# Designing a nanobody against a PRD domain-containing protein

The target is a PRD domain-containing protein from Lactobacillaceae.

Target sequence: MVGKLPINSKYRSAIKKLTSIVTYQLAIDIDRESLDYNRFVTHLKFFWQYMMYNNEKQSIGDLSNDMLAIIKGKKVAAYECALKIKTFIHQTYNYDLSNEDLLYMTIHIARITENTGRQHDEV

Starting nanobody, numbered sequentially along the chain: EVQLVESGGGLVQPGGSLRLSCAASGGSISDSIVGWFRQAPGKEREFVAAIELSLGLTAYADSVKGRFTISADNSKNTAYLQMNSLKPEDTAVYYCAKIDAWGNADWGQGTLVTVSS

Backbone model:
Amino acid sequence: MVGKLPINSKYRSAIKKLTSIVTYQLAIDIDRESLDYNRFVTHLKFFWQYMMYNNEKQSIGDLSNDMLAIIKGKKVAAYECALKIKTFIHQTYNYDLSNEDLLYMTIHIARITENTGRQHDEV
Amino acid sequence: EVQLVESGGGLVQPGGSLRLSCAASGGSISDSIVGWFRQAPGKEREFVAAIELSLGLTAYADSVKGRFTISADNSKNTAYLQMNSLKPEDTAVYYCAKIDAWGNADWGQGTLVTVSS
């Protein structure tokens, strides 16, 4: 009864909206049973917990900035999608994604995009 | 619970080469960033090189660009650092780290590299 989980409801809504940003921005048909999609959702779950509960998270400092600079140039569409997620999260939760957050978000989006493209290259 | 074991350190003359290995167990490196860091006596630990394995992206500190090459072999769950044209200022304990998708890092115990005549 009260065991309804308002945090779980907000969490599921947030995951759905974040996934929708990827789908619409990149105009892709995500295979929701793929390994890369499941890894992306898992990343969003941990990111949500970090954001909502202020869980401790180690920073890797310089590495994240260096890798982000590389991936910006090589995975432009994924990076631009991650920036839209950053804007959505800022507007909705008043939280600013760090360069580390952007790095991991971009990597996951890029993995999904590259696997979807490979699976559909003969359409 | 990932364990990382570095190997391949040693004493080498200036201009020489070494190949470091970082063997992981207890977890896969395939979804990770693997990084090499080094710490000289009395200095802060500094970034050297990193590879993101699924997309094959690499990054290097400016001080090692053109001399060091990071690579990985997923079938052996191992990352490598090929160090060429070594200089005395490369002397340090070299650590590898596996950084997961949440930014948590697992560290090895380090391997000593000494570049001296």

All structures and outcomes here are model predictions, not experimental measurements.

## 1. E52A

The starting nanobody is the parent sequence, the best design so far. Its CDR2 residue E52 rests against target I107 and forms a salt bridge with target R111. What happens when alanine replaces it?

Result: The substitution is predicted to diminish binding sharply, and the model cannot place the nanobody reliably. Losing the charge pair is a likely cause, though alanine also offers less surface for packing. The parent keeps E52.

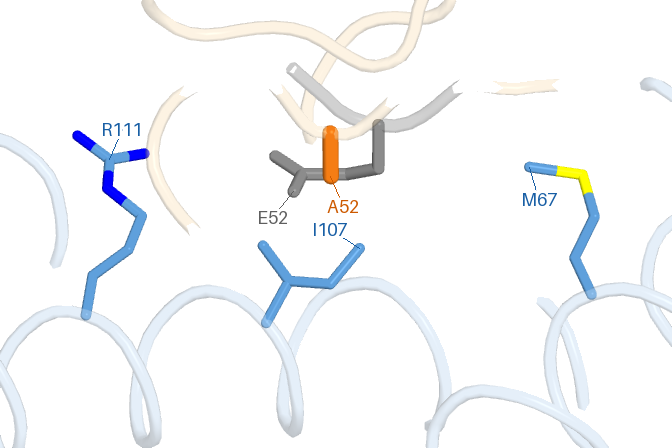
E52A near target M67, I107 and R111, with the old side chain gray, the new one orange and target residues blue. The close-ups each come from a single predicted structure, whose polar contacts are dashed; only those that persist from model to model count as bonds in the text.

## 2. W102Y

In CDR3, W102 lies against target T42 and F46. How does tyrosine compare?

Result: The design ranks about level with the parent sequence, which stays. Y102 touches the same residues, suggesting that a smaller ring covers this patch adequately.

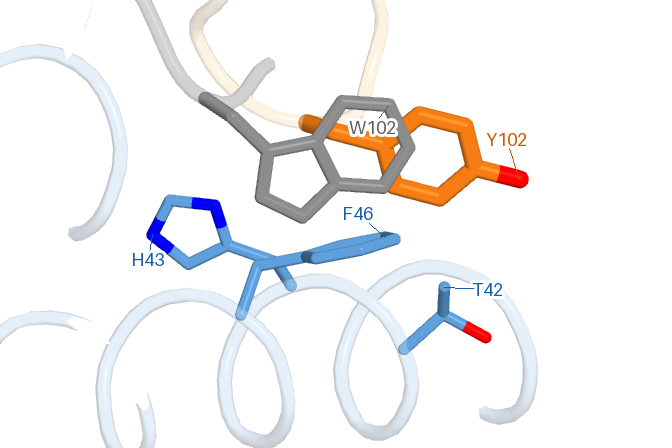
W102Y beside target T42, H43 and F46.

## 3. W102F

Phenylalanine offers target T42 and F46 a ring without the hydrogen-bond donor of binder W102. Does that matter?

Result: Predicted binding is essentially unchanged, and so are the contacts. A polar group on the ring appears unnecessary. The substitution is not kept.

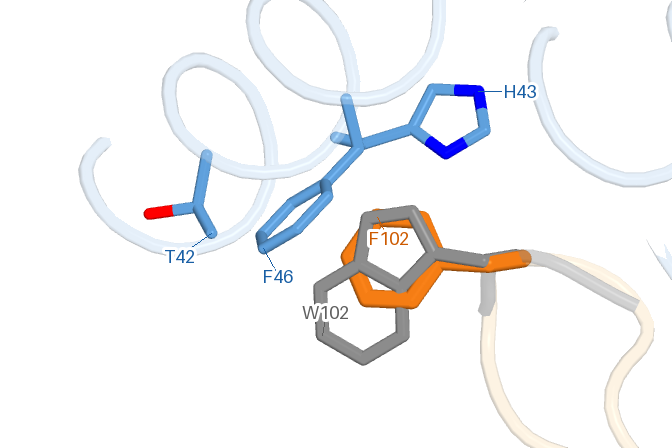
W102F beside target T42, H43 and F46.

## 4. L55D

CDR2 residue L55 nestles against target I107, A110 and R111. What does a negatively charged aspartate do here?

Result: It scores far below the parent sequence, gives no dependable binding geometry and is dropped. Although R111 is positive, the site probably calls for nonpolar contact, and burying a carboxylate is costly.

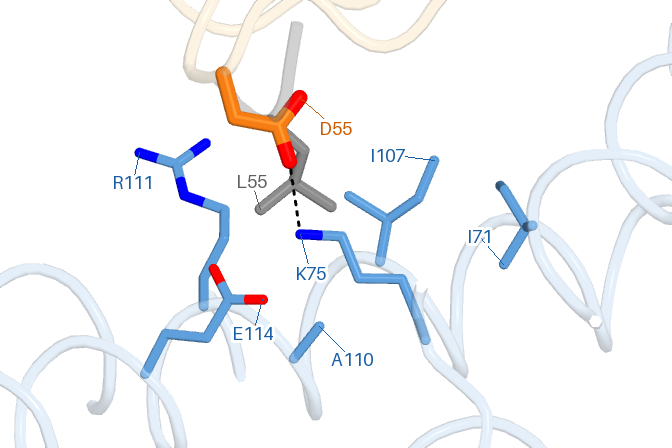
L55D among target I107, A110, R111 and E114.

## 5. L55N

Asparagine is polar but uncharged. How does it fare in place of binder L55, against target I107, A110 and R111?

Result: This design also comes out far behind in the prediction, with its placement uncertain. Charge alone therefore seems not to explain the aspartate outcome, since both substitutions sacrifice leucine's hydrophobic surface. L55 stays.

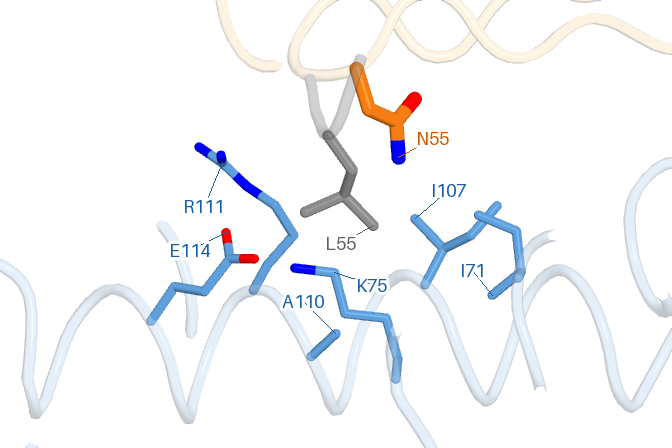
L55N among target I107, A110, R111 and E114.

## 6. S54G

S54 in CDR2 touches target R111 and hydrogen-bonds to it. What follows when glycine removes the side chain?

Result: The substitution is expected to hurt, and no trustworthy complex emerges. The missing hydroxyl or a more flexible loop could be responsible. The parent retains serine.

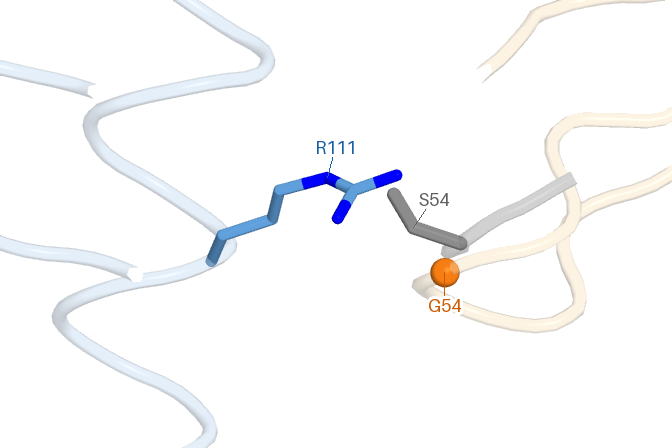
S54G next to target R111.

## 7. L57E

Binder L57, also in CDR2, contacts target I71 and K74. Is glutamate a better or worse partner for them?

Result: The design ranks worse, lacks a reliable docked structure and is set aside. Any attraction to the lysine apparently fails to replace leucine's packing against I71 and the lysine's hydrocarbon stem.

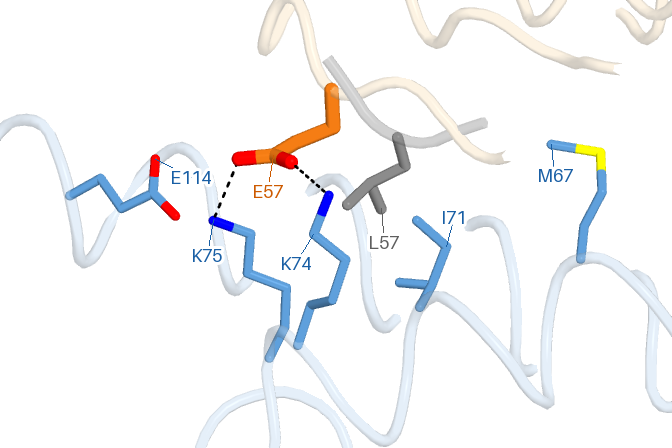
L57E near target I71, K74 and K75.

## 8. D31N

In CDR1, D31 sits against target R39 and makes a salt bridge with it. What is the effect of neutral asparagine?

Result: The two sequences score about the same, and the parent stands. N31 still touches R39 and hydrogen-bonds to it, so the charge seems dispensable.

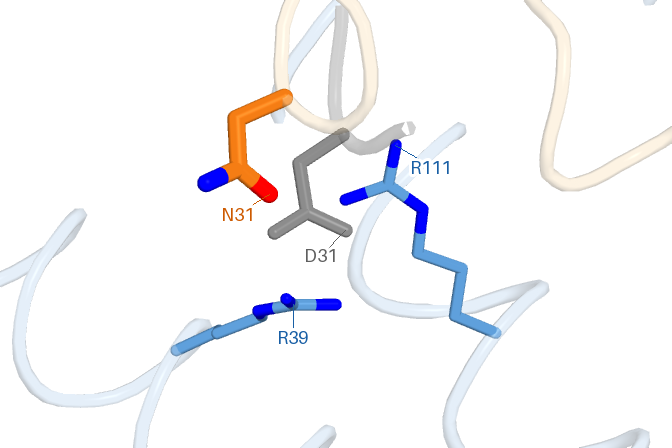
D31N with target R39 and R111.

## 9. W102G

Glycine removes the whole binder side chain that covers target T42 and F46. How does the design respond?

Result: W102G is predicted to boost binding and becomes the parent sequence. G102 only grazes target H43 and F46, and the nanobody shifts. Binder R45 now meets target L63, binder F47 moves from L63 to target M67, and E52 presses against target R111. Binder S54 loses its hydrogen bond to R111, and L55 leaves target I107.

The rings tried here may all hold CDR3 in a less favorable position, whereas glycine may let it settle.

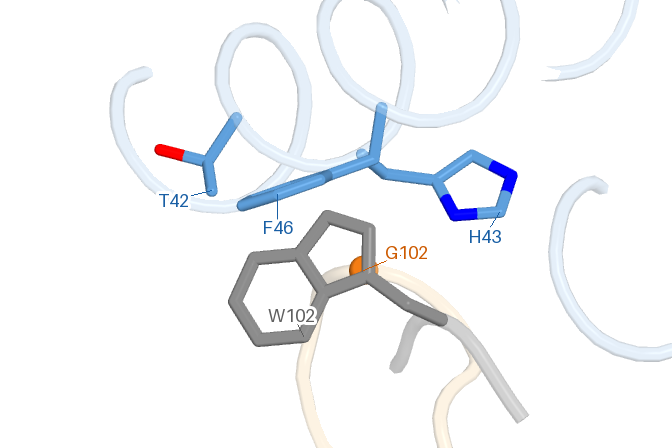
W102G beside target T42, H43 and F46.

## 10. S32E+G102I

Binder S32 in CDR1 only brushes target R111, and G102 has little contact with target H43 and F46. What do glutamate and isoleucine do together?

Result: The pair scores below the parent sequence and is discarded. E32 remains marginal, while I102 packs against H43 and F46 and forms a backbone hydrogen bond with target K57. Binder R45 and W107 lose target L63 and I60, respectively. Local gains may come at the expense of framework packing, but neither substitution can be singled out.

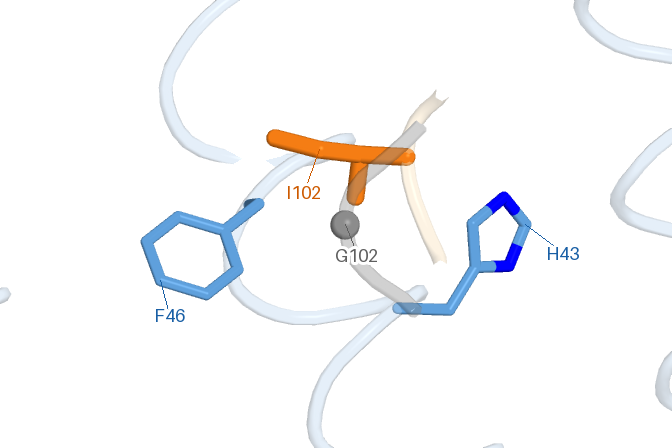
G102I with target H43 and F46.

## 11. N104F

Binder N104 in CDR3 lightly touches target K57 and Q58. How does phenylalanine fare?

Result: It comes out behind in the prediction, so N104 stays. The ring reaches target F46, and binder D31 and S54 gain hydrogen bonds to target R111. However, the packing that binder R45, F47 and E52 gained with W102G disappears. Reaching F46 may pull the nanobody out of its preferred seat.

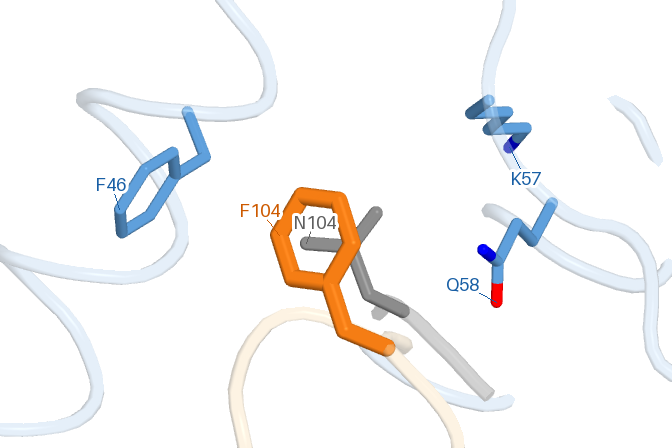
N104F near target F46, K57 and Q58.

## 12. I33L

CDR1 residue I33 rests on target Y104 and I107. Leucine is the same size but branches farther from the backbone. Does that make a difference?

Result: The design ranks better and becomes the parent sequence. L33 keeps I107 and trades Y104 for target M67. Its shape probably suits this hydrophobic surface better.

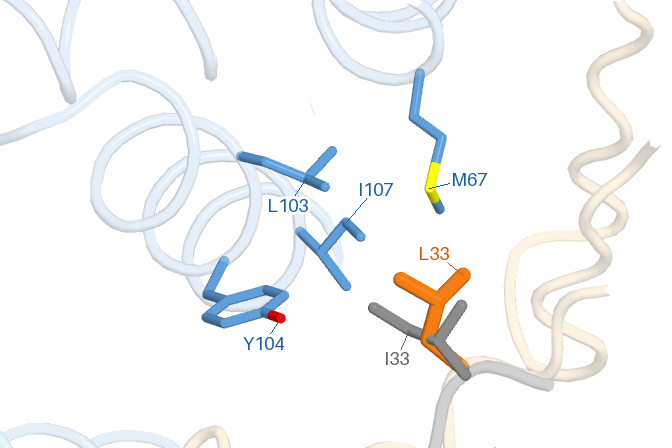
I33L among target M67, L103, Y104 and I107.

## 13. I99L+A101Y

In CDR3, I99 contacts target I60 and Y104. Binder A101 touches target R39 and makes backbone hydrogen bonds with target H43 and H108. What happens with leucine and tyrosine in their places?

Result: The combination is expected to hurt considerably and is not kept. L99 has the same partners as isoleucine. Y101 lies against target Y104, I107 and H108, keeping the H43 bond but not the H108 bond. Framework residues F37, R45 and W107 lose contacts with target M67 or L63. This design alone cannot separate the two effects.

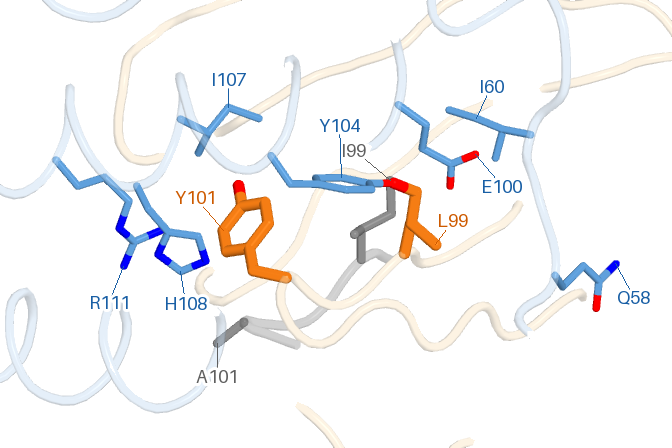
I99L+A101Y near target I60, Y104, I107 and H108.

## 14. I99L

What does leucine do by itself in place of binder I99, against target I60 and Y104?

Result: It scores far below the parent sequence, so it could account for the previous outcome. L99 still touches both residues and binder L33 gains target L103, but binder A101 loses its backbone bond to target H108. Isoleucine's branching may help shape CDR3, and I99 is retained.

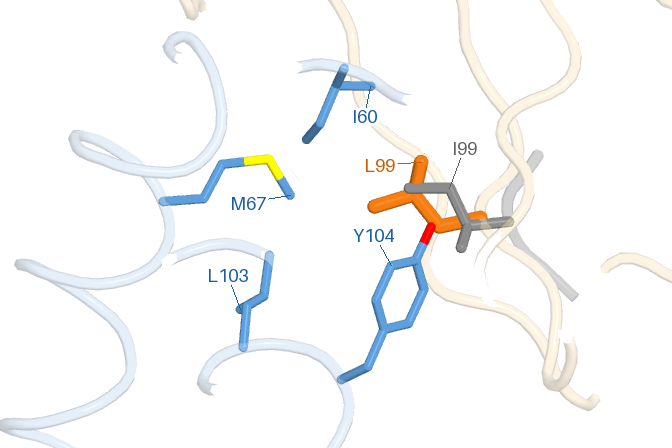
I99L among target I60, M67, L103 and Y104.

## 15. S54H

In the current parent sequence, S54 makes only glancing contact with target R111. What does the larger histidine bring?

Result: Predicted binding is greatly diminished, and serine stays. H54 lies against R111 and binder D31 gains a backbone bond to it, but binder A105 and W107 lose target S59 and L63, respectively. With glycine also behind, the position may need a small side chain, though the contacts do not fully explain a drop this large.

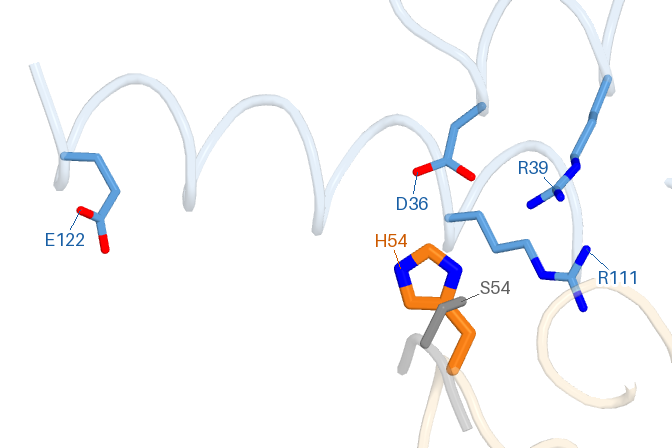
S54H near target D36, R39 and R111.

## 16. D31Y+G56P

Binder D31 now only skims target R39 and R111, and G56 in CDR2 has no lasting target contact. How do tyrosine and proline perform together?

Result: The design ranks worse and is dropped. Y31 packs against target L35 and R39, with a backbone bond to R111, while P56 grazes target K75. Binder F47 gains target I70, and A105 loses target S59. Proline might strain the CDR2 turn, but either substitution could be responsible.

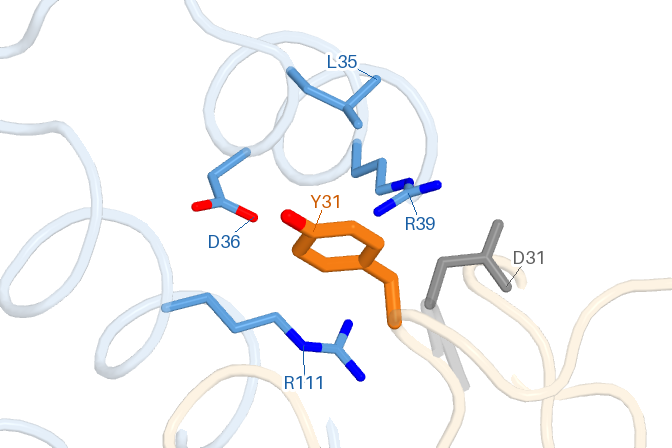
D31Y with target L35, D36, R39 and R111.

## 17. L53S+A101Y

L53 in CDR2 makes no persistent contact with the target. Binder A101 touches target R39 and has backbone bonds with target H43 and H108. What do serine and tyrosine do, with I99 in place?

Result: The pair comes out ahead in the prediction and becomes the parent sequence. S53 stays clear of the target. Y101 preserves both backbone bonds, packs against R39 and H108, and hydrogen-bonds to R39. Binder F47 gains target I70, and G103 forms a backbone bond with target S59, while A105 loses one with target Q58.

Tyrosine's added contacts are a plausible cause, but serine may also help by removing an exposed hydrophobic side chain. Neither is tested alone.

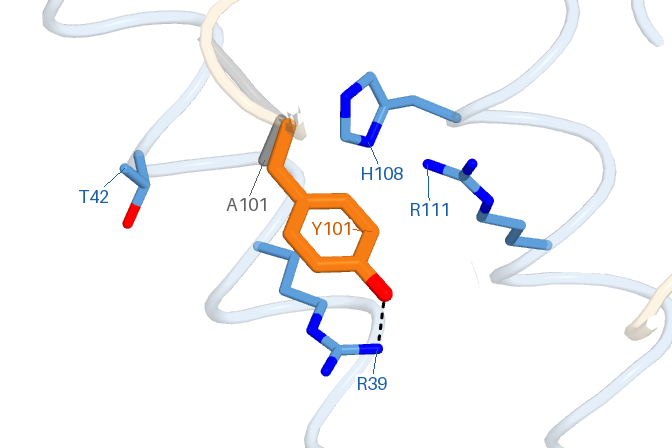
A101Y among target R39, T42, H108 and R111.

## 18. L33V

Binder L33 now rests on target M67. What is the effect of the shorter valine?

Result: The design scores far below the parent sequence and is not kept. V33 still reaches M67, but the nanobody shifts. Binder F37 loses target L63 and M67, and R45 also leaves L63, which binder F47 and A50 take up. Since isoleucine trails leucine too, this position appears to favor leucine's reach and more distant branch point.

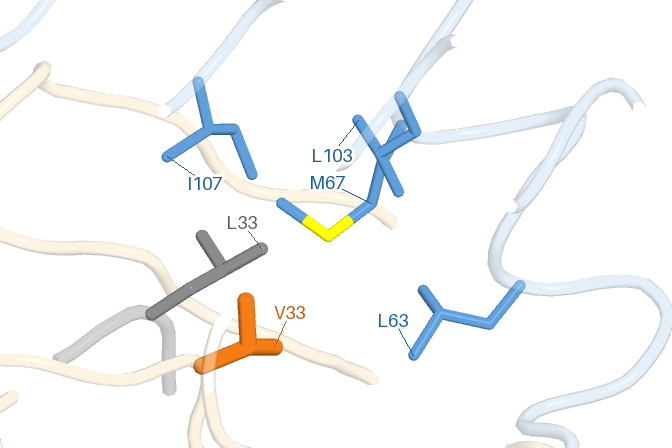
L33V among target L63, M67, L103 and I107.

## The final design

The best design overall is design 17, which carries I33L+L53S+A101Y+W102G. It ranks far better than the starting nanobody, and its interface is predicted with confidence.

Final sequence: EVQLVESGGGLVQPGGSLRLSCAASGGSISDSLVGWFRQAPGKEREFVAAIESSLGLTAYADSVKGRFTISADNSKNTAYLQMNSLKPEDTAVYYCAKIDYGGNADWGQGTLVTVSS

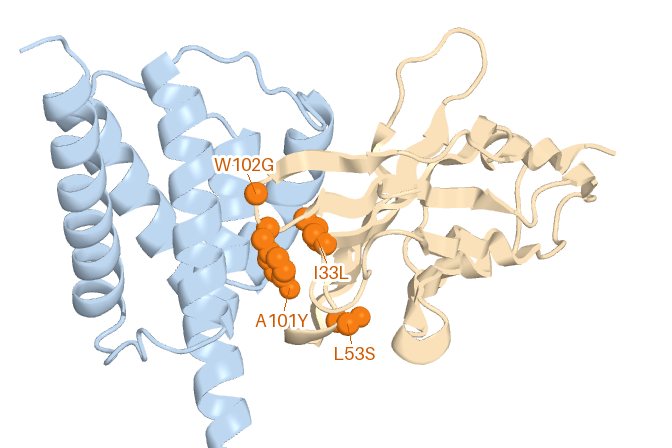
The whole final complex, with the target pale blue, the binder pale orange and side chains that differ from the start as orange spheres.

## What this target wants from a binder

The predictions favor hydrophobic cover for target I60, L63, M67 and I70, supplied by binder L33, I99 and the framework residues F37, R45, F47 and W107. Shape matters as well as size: leucine is preferred at 33 and isoleucine at 99. Several lower-ranking designs lose framework contacts even while adding contacts elsewhere.

In CDR2, the predictions favor E52 paired with target R111, a small serine at 54, and leucines at 55 and 57 against target I107, A110 and I71. Polar replacements for these leucines are expected to hurt, even beside a positive target residue.

In CDR3, glycine is favored over aromatic rings at binder position 102, and asparagine over phenylalanine at 104, so reaching target F46 with a large side chain brings no predicted benefit. Y101, accompanied by S53, fits against target R39 and H108 while preserving the backbone bonds to H43 and H108. Binder position 31 appears more forgiving, accepting either aspartate or asparagine beside target R39 in the starting nanobody.